Substitutions in a minibinder against Celeribacter sialate O-acetylesterase

The target was sialate O-acetylesterase from Celeribacter.

Target sequence: MSKQSILKNNETAGPVDLVILSGQSNMGGYRSNLGKILPARRACLGASIWHNKVWAPLEVGSGYQKYGAGPEVGFARAWTKTTGKPLHIVKVCKGGASIWREYHPHLPGRKFSELLRETSDALTSQPHRLVGLAWFQGEEDAKRFEWAEAYQQRFSEFLESFRVKLGVCRLPVVCAELSTTNPKFPYIAPVNAAFKAMKAENVSMIKTADFPKPDGVHFTYRGLFELGRRAANSLYQQQR

Starting binder sequence: SASADERVRRAVRRARRARRDGRGASDDDFEEVLFEIIRILYSADGRAVAISKRTWRLLRELLRELRRRR

Predicted complex (target, then binder):
Amino acid sequence: MSKQSILKNNETAGPVDLVILSGQSNMGGYRSNLGKILPARRACLGASIWHNKVWAPLEVGSGYQKYGAGPEVGFARAWTKTTGKPLHIVKVCKGGASIWREYHPHLPGRKFSELLRETSDALTSQPHRLVGLAWFQGEEDAKRFEWAEAYQQRFSEFLESFRVKLGVCRLPVVCAELSTTNPKFPYIAPVNAAFKAMKAENVSMIKTADFPKPDGVHFTYRGLFELGRRAANSLYQQQR
Amino acid sequence: SASADERVRRAVRRARRARRDGRGASDDDFEEVLFEIIRILYSADGRAVAISKRTWRLLRELLRELRRRR
Repeated sequence: MSKQSILKNNETAGPVDLVILSGQSNMGGYRSNLGKILPARRACLGASIWHNKVWAPLEVGSGYQKYGAGPEVGFARAWTKTTGKPLHIVKVCKGGASIWREYHPHLPGRKFSELLRETSDALTSQPHRLVGLAWFQGEEDAKRFEWAEAYQQRFSEFLESFRVKLGVCRLPVVCAELSTTNPKFPYIAPVNAAFKAMKAENVSMIKTADFPKPDGVHFTYRGLFELGRRAANSLYQQQR
Repeated sequence: SASADERVRRAVRRARRARRDGRGASDDDFEEVLFEIIRILYSADGRAVAISKRTWRLLRELLRELRRRR
């Protein structure tokens, strides 16, 4: 059935599900290799992404990718299949961005402010149901022991600031396990421990150790697509 | 107490008056208005509350004005 069959469901003019995808290079899809992505994994007809102040089709190659294609298509396909409803995506990410600096809510870090701005612009564009945050970040903070040791406190402050600003106090959050073997990131254990310790703050963690990482850090697009699928399924169960 | 529709309209009108009077011109002032409106518009579970089409138009007009260069 085409998009035109949905015109007969006018009651769907109510809130559209909206997910926030944020983090660093694996959220961005640094190793996705846009030119080699199989056609079957390039789009989701029931999903749109916030780009240049409009809802654009969710299609690899349509210009919203700064670094590559990330988990957004896999997420959208799993979410729309499970719910039978459209999905809107807000995606803000930057390779090398840390929670101790770029996402820090109280320093002049540009990514926290950008994430809030993009999210609030999207939320005021039309009625939505904000269903959660998928947060794929932590490798940068695993470079130094003091950054990794402080991660739980900083991530808790980030979430509290974000939740308070939006007024959505129990916003579900799904994180991805740090599974890098690259020696530049030796302190993944304290970061993963932070994710596990934050279940009471409505944070869950999905496993990624089975994903190929050709450079020890970055997933292939097949891994990113599956990461998106796992995150959507986890977040759907968590927001129930 | 006042409905979400009335509260959004009041916030929009307050922001427009402040802008005309030379108050609320900074990016911080704009963002605070935007977050105030979002906290009225969205319930704690993340769902937009119902407001009239007229109020949505007023909100979108305000946002368009605030996004233009000053």

Every structure and effect on binding described here came from computational prediction rather than a laboratory test.

Round 1 changed the binder's alanine 44 to valine, leucine 59 to arginine and arginine 60 to serine, and the variant was predicted to bind far worse than the starting design, which remained the reference. On helix 3, Arg59 added hydrogen bonding to the packing against target Thr124, but Ser60 lost the hydrogen bond to the target's Ser125 backbone. Loop position 44 still only grazed the target. No single substitution could be blamed.

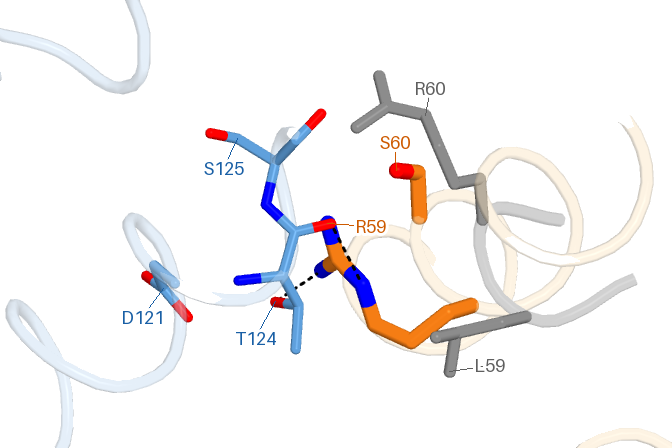
Leucine 59 to arginine and arginine 60 to serine, with old side chains gray, new ones orange, and target Asp121, Thr124 and Ser125 blue. These views use one predicted model apiece and draw its polar contacts as dashes; a bond that most other predictions lack is treated as absent in the text.

Carrying isoleucine 38 to tryptophan and alanine 48 to threonine, the round 2 binder was expected to be far weaker than the reference. It could not be placed reliably. Ile38, on helix 2, had nestled among target Ser120, Leu123, Thr124 and Leu166, where an indole was plausibly too bulky, although the strand substitution at 48 may have contributed.

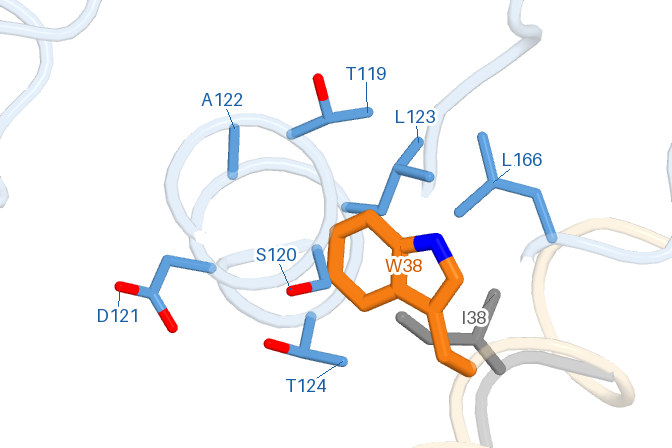
Isoleucine 38 to tryptophan, overlaid on the reference pose near target Ser120, Leu123, Thr124 and Leu166.

In round 3, glutamate 31 to leucine and isoleucine 38 to valine seemed to enhance predicted affinity. On helix 2, Leu31 replaced a salt bridge to target Arg117 with packing against it. Val38 kept target Ser120, Leu123 and Leu166, while both it and binder Leu63 drew away from Thr124. A better nonpolar fit may have outweighed these losses, though neither substitution was tested alone. This variant became the reference.

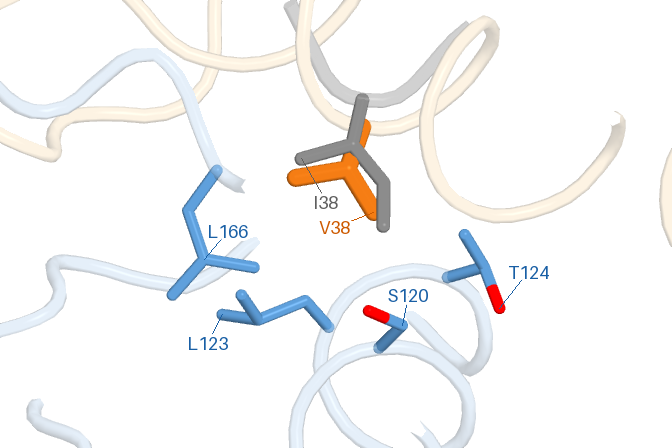
Isoleucine 38 to valine, with target Ser120, Leu123, Thr124 and Leu166.

The round 4 variant, with valine 38 to leucine, glycine 46 to tyrosine and arginine 67 to tyrosine, was predicted to bind far worse. No dependable complex emerged. Leucine may have fitted poorly where beta-branched residues had served, or tyrosine may have disrupted the backbone hydrogen bond between the binder's Gly46 and target Leu130.

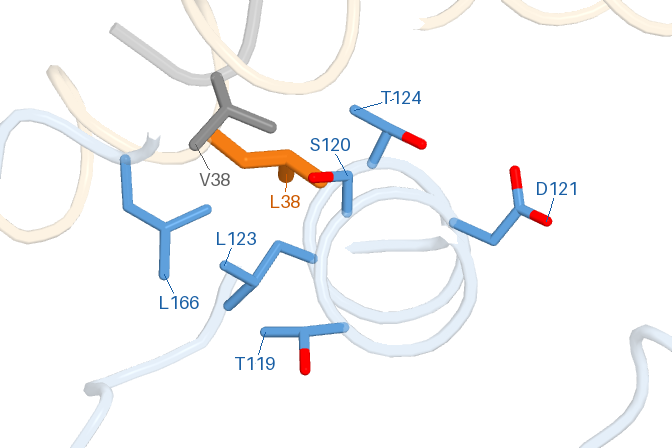
Valine 38 to leucine, overlaid on the reference pose near target Ser120, Leu123 and Leu166.

With aspartate 27 to glutamate and leucine 66 to isoleucine, the round 5 binder was modelled as about equal to the reference, which was kept. The longer Glu27 reached from helix 2 to form a salt bridge with target Arg117, perhaps too exposed to water to matter. Position 66, on helix 3, made no lasting contact in either form.

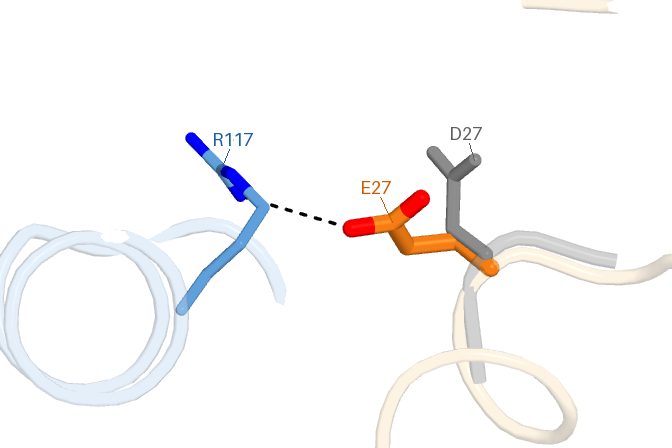
Aspartate 27 to glutamate, with target Arg117.

In round 6, alanine 48 to glutamate, leucine 59 to valine and arginine 67 to alanine appeared to diminish computed affinity. Glu48 preserved the strand's contacts with target Pro127 and His128, and position 59 still only brushed target Thr124. Ala67, on helix 3, lost the salt bridge to target Asp121, the most visible change but not necessarily the cause.

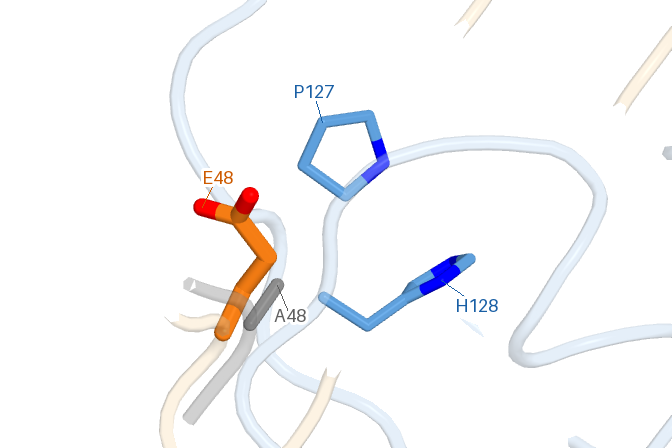
Alanine 48 to glutamate, with target Pro127 and His128.

Round 7 combined phenylalanine 35 to tyrosine with tyrosine 42 to phenylalanine, and predicted binding was far worse. The variant's placement was uncertain. The binder's loop residue Tyr42 had hydrogen-bonded to the target backbone at Leu123, Gln126 and His128, so losing its hydroxyl was a likely cause. Adding a hydroxyl at 35, beside target Leu116, may also have hurt.

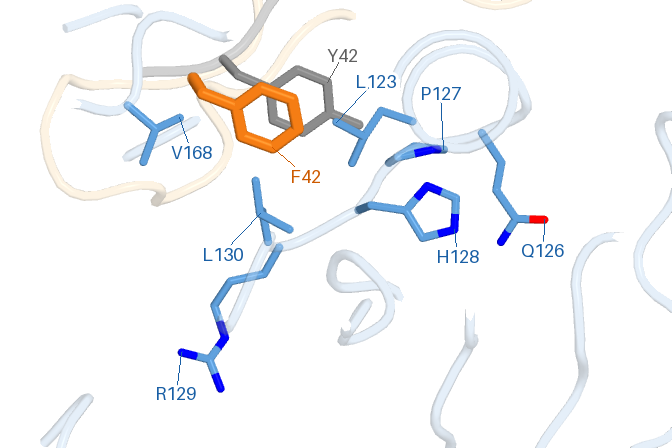
Tyrosine 42 to phenylalanine, with target Leu123, Gln126 and His128.

Bearing phenylalanine 35 to leucine, alanine 44 to proline and arginine 67 to proline, the round 8 binder was expected to be little different from the reference and was not adopted. Leu35 still lay against target Leu116 and Lys165, and Pro44 kept a backbone hydrogen bond with target Cys169. The salt bridge to target Asp121 vanished, possibly offset by new packing from binder Leu31, Leu34 and Trp56.

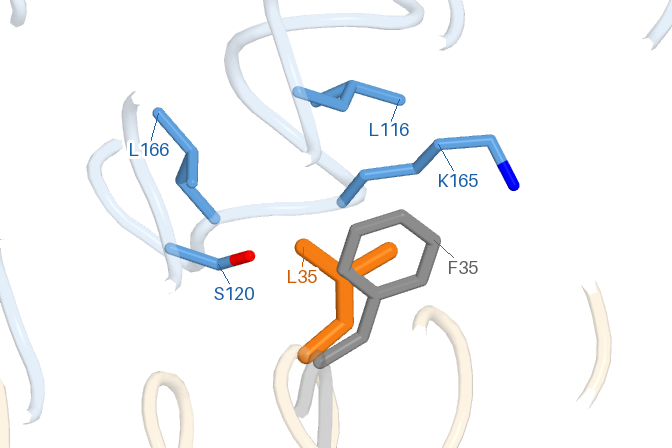
Phenylalanine 35 to leucine, with target Leu116, Ser120, Lys165 and Leu166.

In round 9, phenylalanine 30 to tryptophan and leucine 34 to methionine seemed to leave predicted affinity intact, and the reference stood. On helix 2, Trp30 found no stable partner, while Met34 rested on target Thr124 instead of Ser120. Packing gained elsewhere may have balanced the lost bonds to target Cys169 and Asp121.

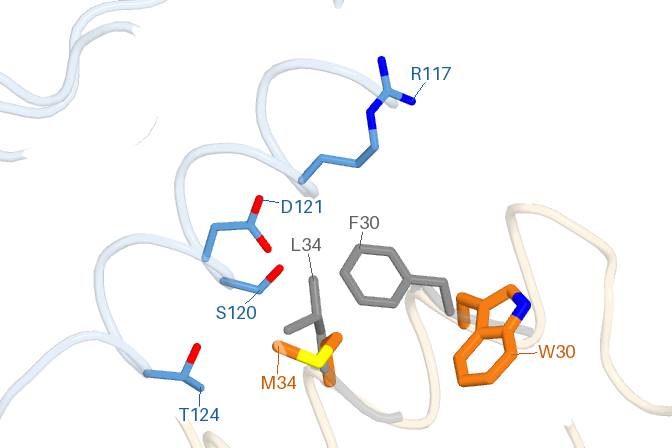
Leucine 34 to methionine and phenylalanine 30 to tryptophan, with target Ser120, Asp121 and Thr124.

The round 10 variant, leucine 31 to histidine with leucine 34 to arginine, was predicted to bind about as well and was set aside. His31 still leaned on target Arg117. Arg34 exchanged packing on target Ser120 for a hydrogen bond to Thr124 and a salt bridge to Asp121. Binder Arg67 lost its own bridge, so the aspartate had in effect only changed partners.

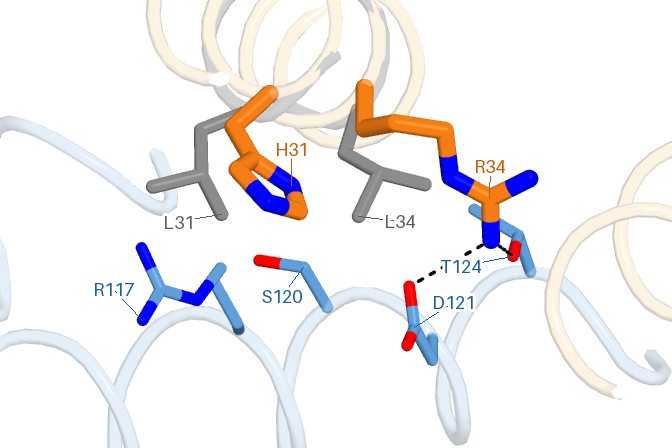
Leucine 34 to arginine and leucine 31 to histidine, with target Arg117, Asp121 and Thr124.

Carrying arginine 39 to valine and arginine 67 to isoleucine, the round 11 binder was computed to be far weaker, with no trustworthy placement. Arg39, on helix 2, had lain against target Lys165 and Gly167 and hydrogen-bonded to the Lys165 backbone, which a valine side chain cannot do. Since Arg67 had been replaceable in round 8, position 39 was the likelier cause.

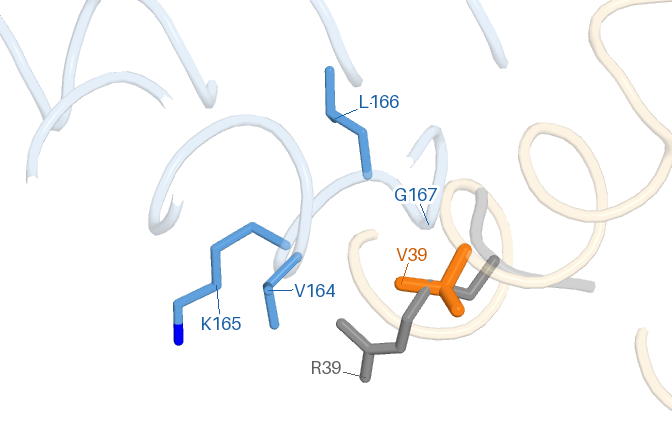
Arginine 39 to valine, overlaid on the reference pose near target Lys165 and Gly167.

In round 12, leucine 41 to glutamate and arginine 67 to methionine appeared to diminish predicted affinity sharply. The bound arrangement was unresolved, and the old contacts explained little, as Leu41 had only skimmed target Thr124. A charge at this helix 2 position may have disturbed the binder's own packing.

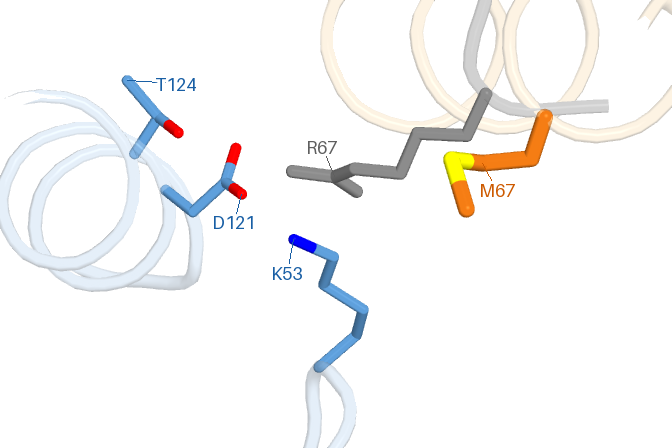
Arginine 67 to methionine, overlaid on the reference pose near target Lys53, Asp121 and Thr124.

Round 13 changed phenylalanine 35 to arginine, isoleucine 37 to glutamine and leucine 63 to phenylalanine, and modelled binding was far worse. No convincing complex formed. Arg35 would have brought positive charge to a site packed against target Leu116 and Lys165. The other positions had only light contact with target Thr124, but may have supported the binder's fold.

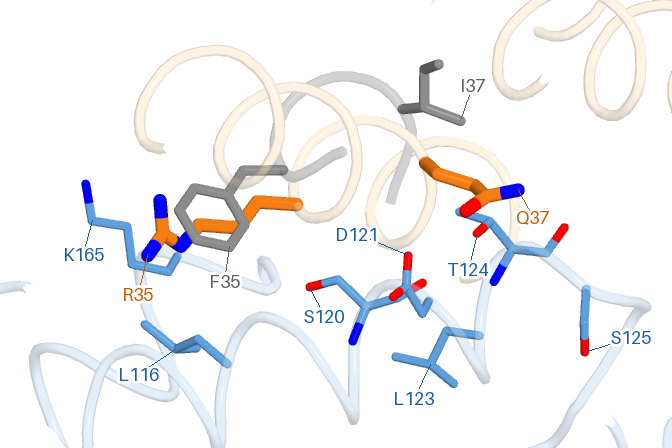
Phenylalanine 35 to arginine and isoleucine 37 to glutamine, overlaid on the reference pose near target Leu116, Thr124 and Lys165.

With arginine 7 to alanine, phenylalanine 35 to leucine and arginine 60 to lysine, the round 14 binder was predicted to be stronger than the reference, and replaced it. Position 7, on helix 1, had no steady contact, Leu35 kept target Leu116 and Lys165, and position 60 still grazed target Ser125. These unchanged contacts did not explain the gain. Binder Leu31 and Leu34 newly met target Leu116 and Asp121, respectively, but had also done so in round 8 without net benefit.

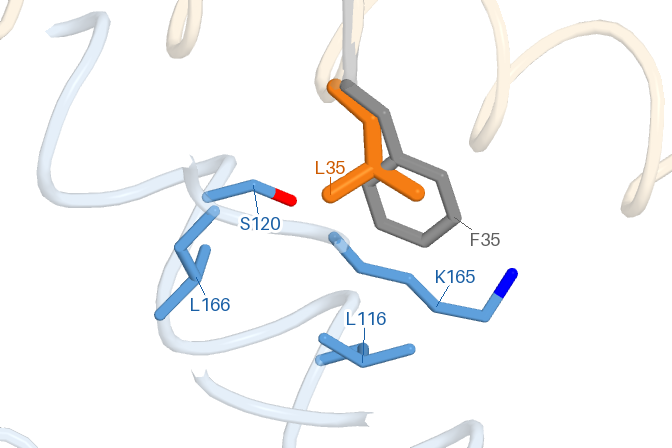
Phenylalanine 35 to leucine, beside target Leu116 and Lys165.

In round 15, aspartate 45 to isoleucine, arginine 47 to tyrosine and alanine 48 to glycine seemed to reduce computed affinity greatly. The binder found no clear position. Its Arg47 had rested on target Arg129, and its Ala48 had touched target Pro127 while pairing with the His128 backbone. A flexible glycine, or the altered loop at 45, may have loosened this strand.

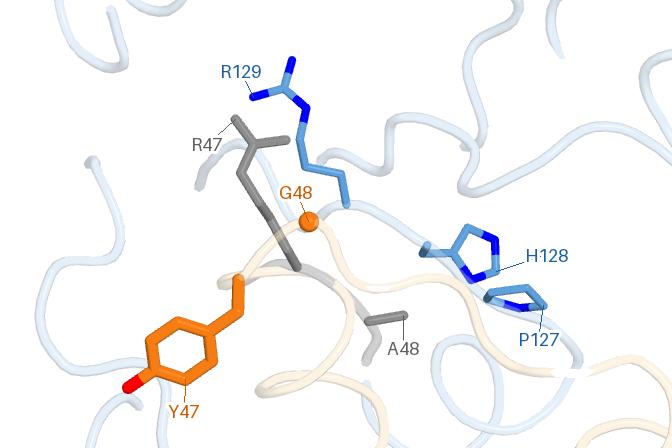
Arginine 47 to tyrosine and alanine 48 to glycine, overlaid on the reference pose near target Pro127, His128 and Arg129.

The round 16 variant, aspartate 27 to glutamate with arginine 47 to glutamate, was predicted to bind about the same and was not retained. Glu27 again bridged to target Arg117, and Glu47 stayed against target Arg129 while removing a like-charge pairing. Better charge matching apparently counted for little here.

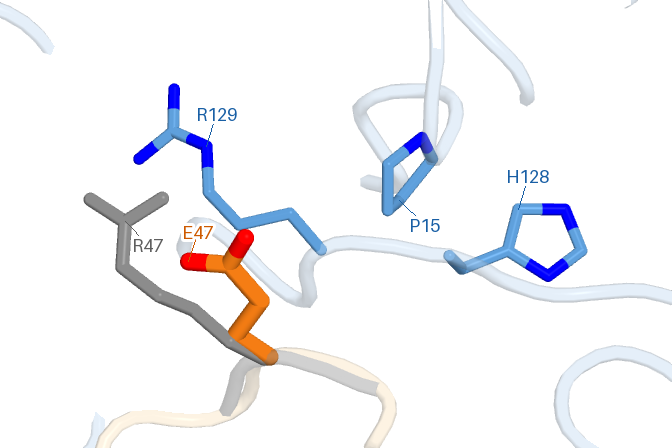
Arginine 47 to glutamate, with target Pro15, His128 and Arg129.

Carrying leucine 34 to lysine, alanine 44 to proline and its own lysine 53 to alanine, the round 17 binder was expected roughly to match the reference, which stayed. Lys34 left target Ser120 and took over binder Arg67's salt bridge to target Asp121. Pro44 lost the bond to target Cys169, and binder position 53, on helix 3, remained unengaged. A new bridge from binder Glu32 to target Lys165 and added packing on target Thr124 may have compensated.

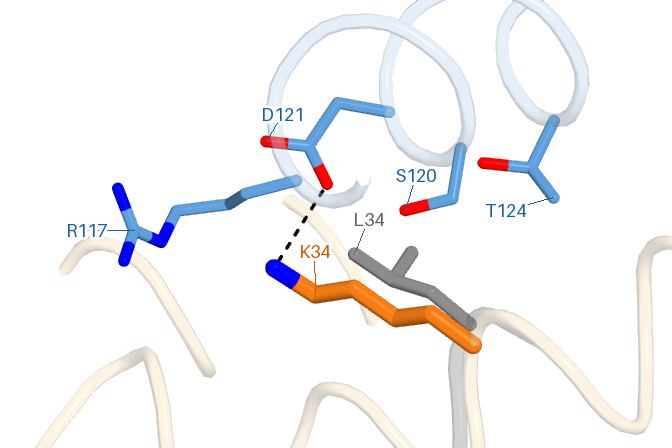
Leucine 34 to lysine, with target Ser120, Asp121 and Thr124.

The best design overall came from round 14 and carried arginine 7 to alanine, glutamate 31 to leucine, phenylalanine 35 to leucine, isoleucine 38 to valine and arginine 60 to lysine. It was predicted to bind better than the start, with a confidently modelled interface.

Final binder sequence: SASADEAVRRAVRRARRARRDGRGASDDDFLEVLLEIVRILYSADGRAVAISKRTWRLLKELLRELRRRR

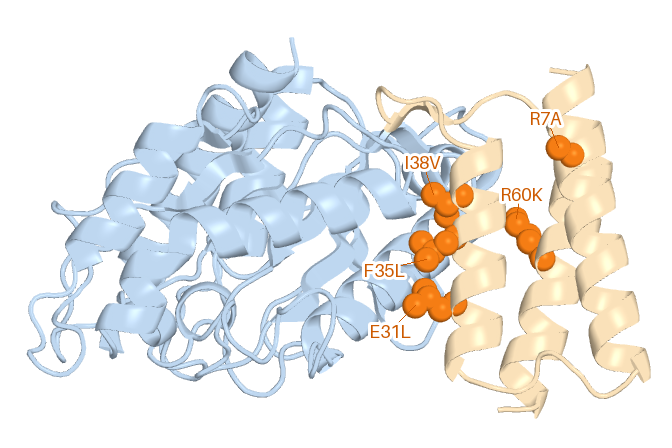
The whole final complex, with the target pale blue, the binder pale orange and side chains differing from the start as orange spheres.

The predictions favored a compact nonpolar face on binder helix 2, with Leu31 against target Leu116 and Arg117, Leu35 against Leu116 and Lys165, and a small beta-branched residue at 38 among Ser120, Leu123 and Leu166. They also favored keeping hydrogen bonds to the target backbone, made by the side chains of binder Arg39 and Tyr42 and the main chain of Gly46 and Ala48. Binder Trp56 covered target Thr124, Gln126 and Pro127 but was never varied. Position 34 accepted nonpolar or basic side chains, and extra salt bridges brought no clear gain. Although always tested alongside other substitutions, the disfavored choices included tryptophan or leucine at 38, tyrosine or arginine at 35, glutamate at 41, removal of Arg39 or the Tyr42 hydroxyl, and replacement of Gly46 or Ala48.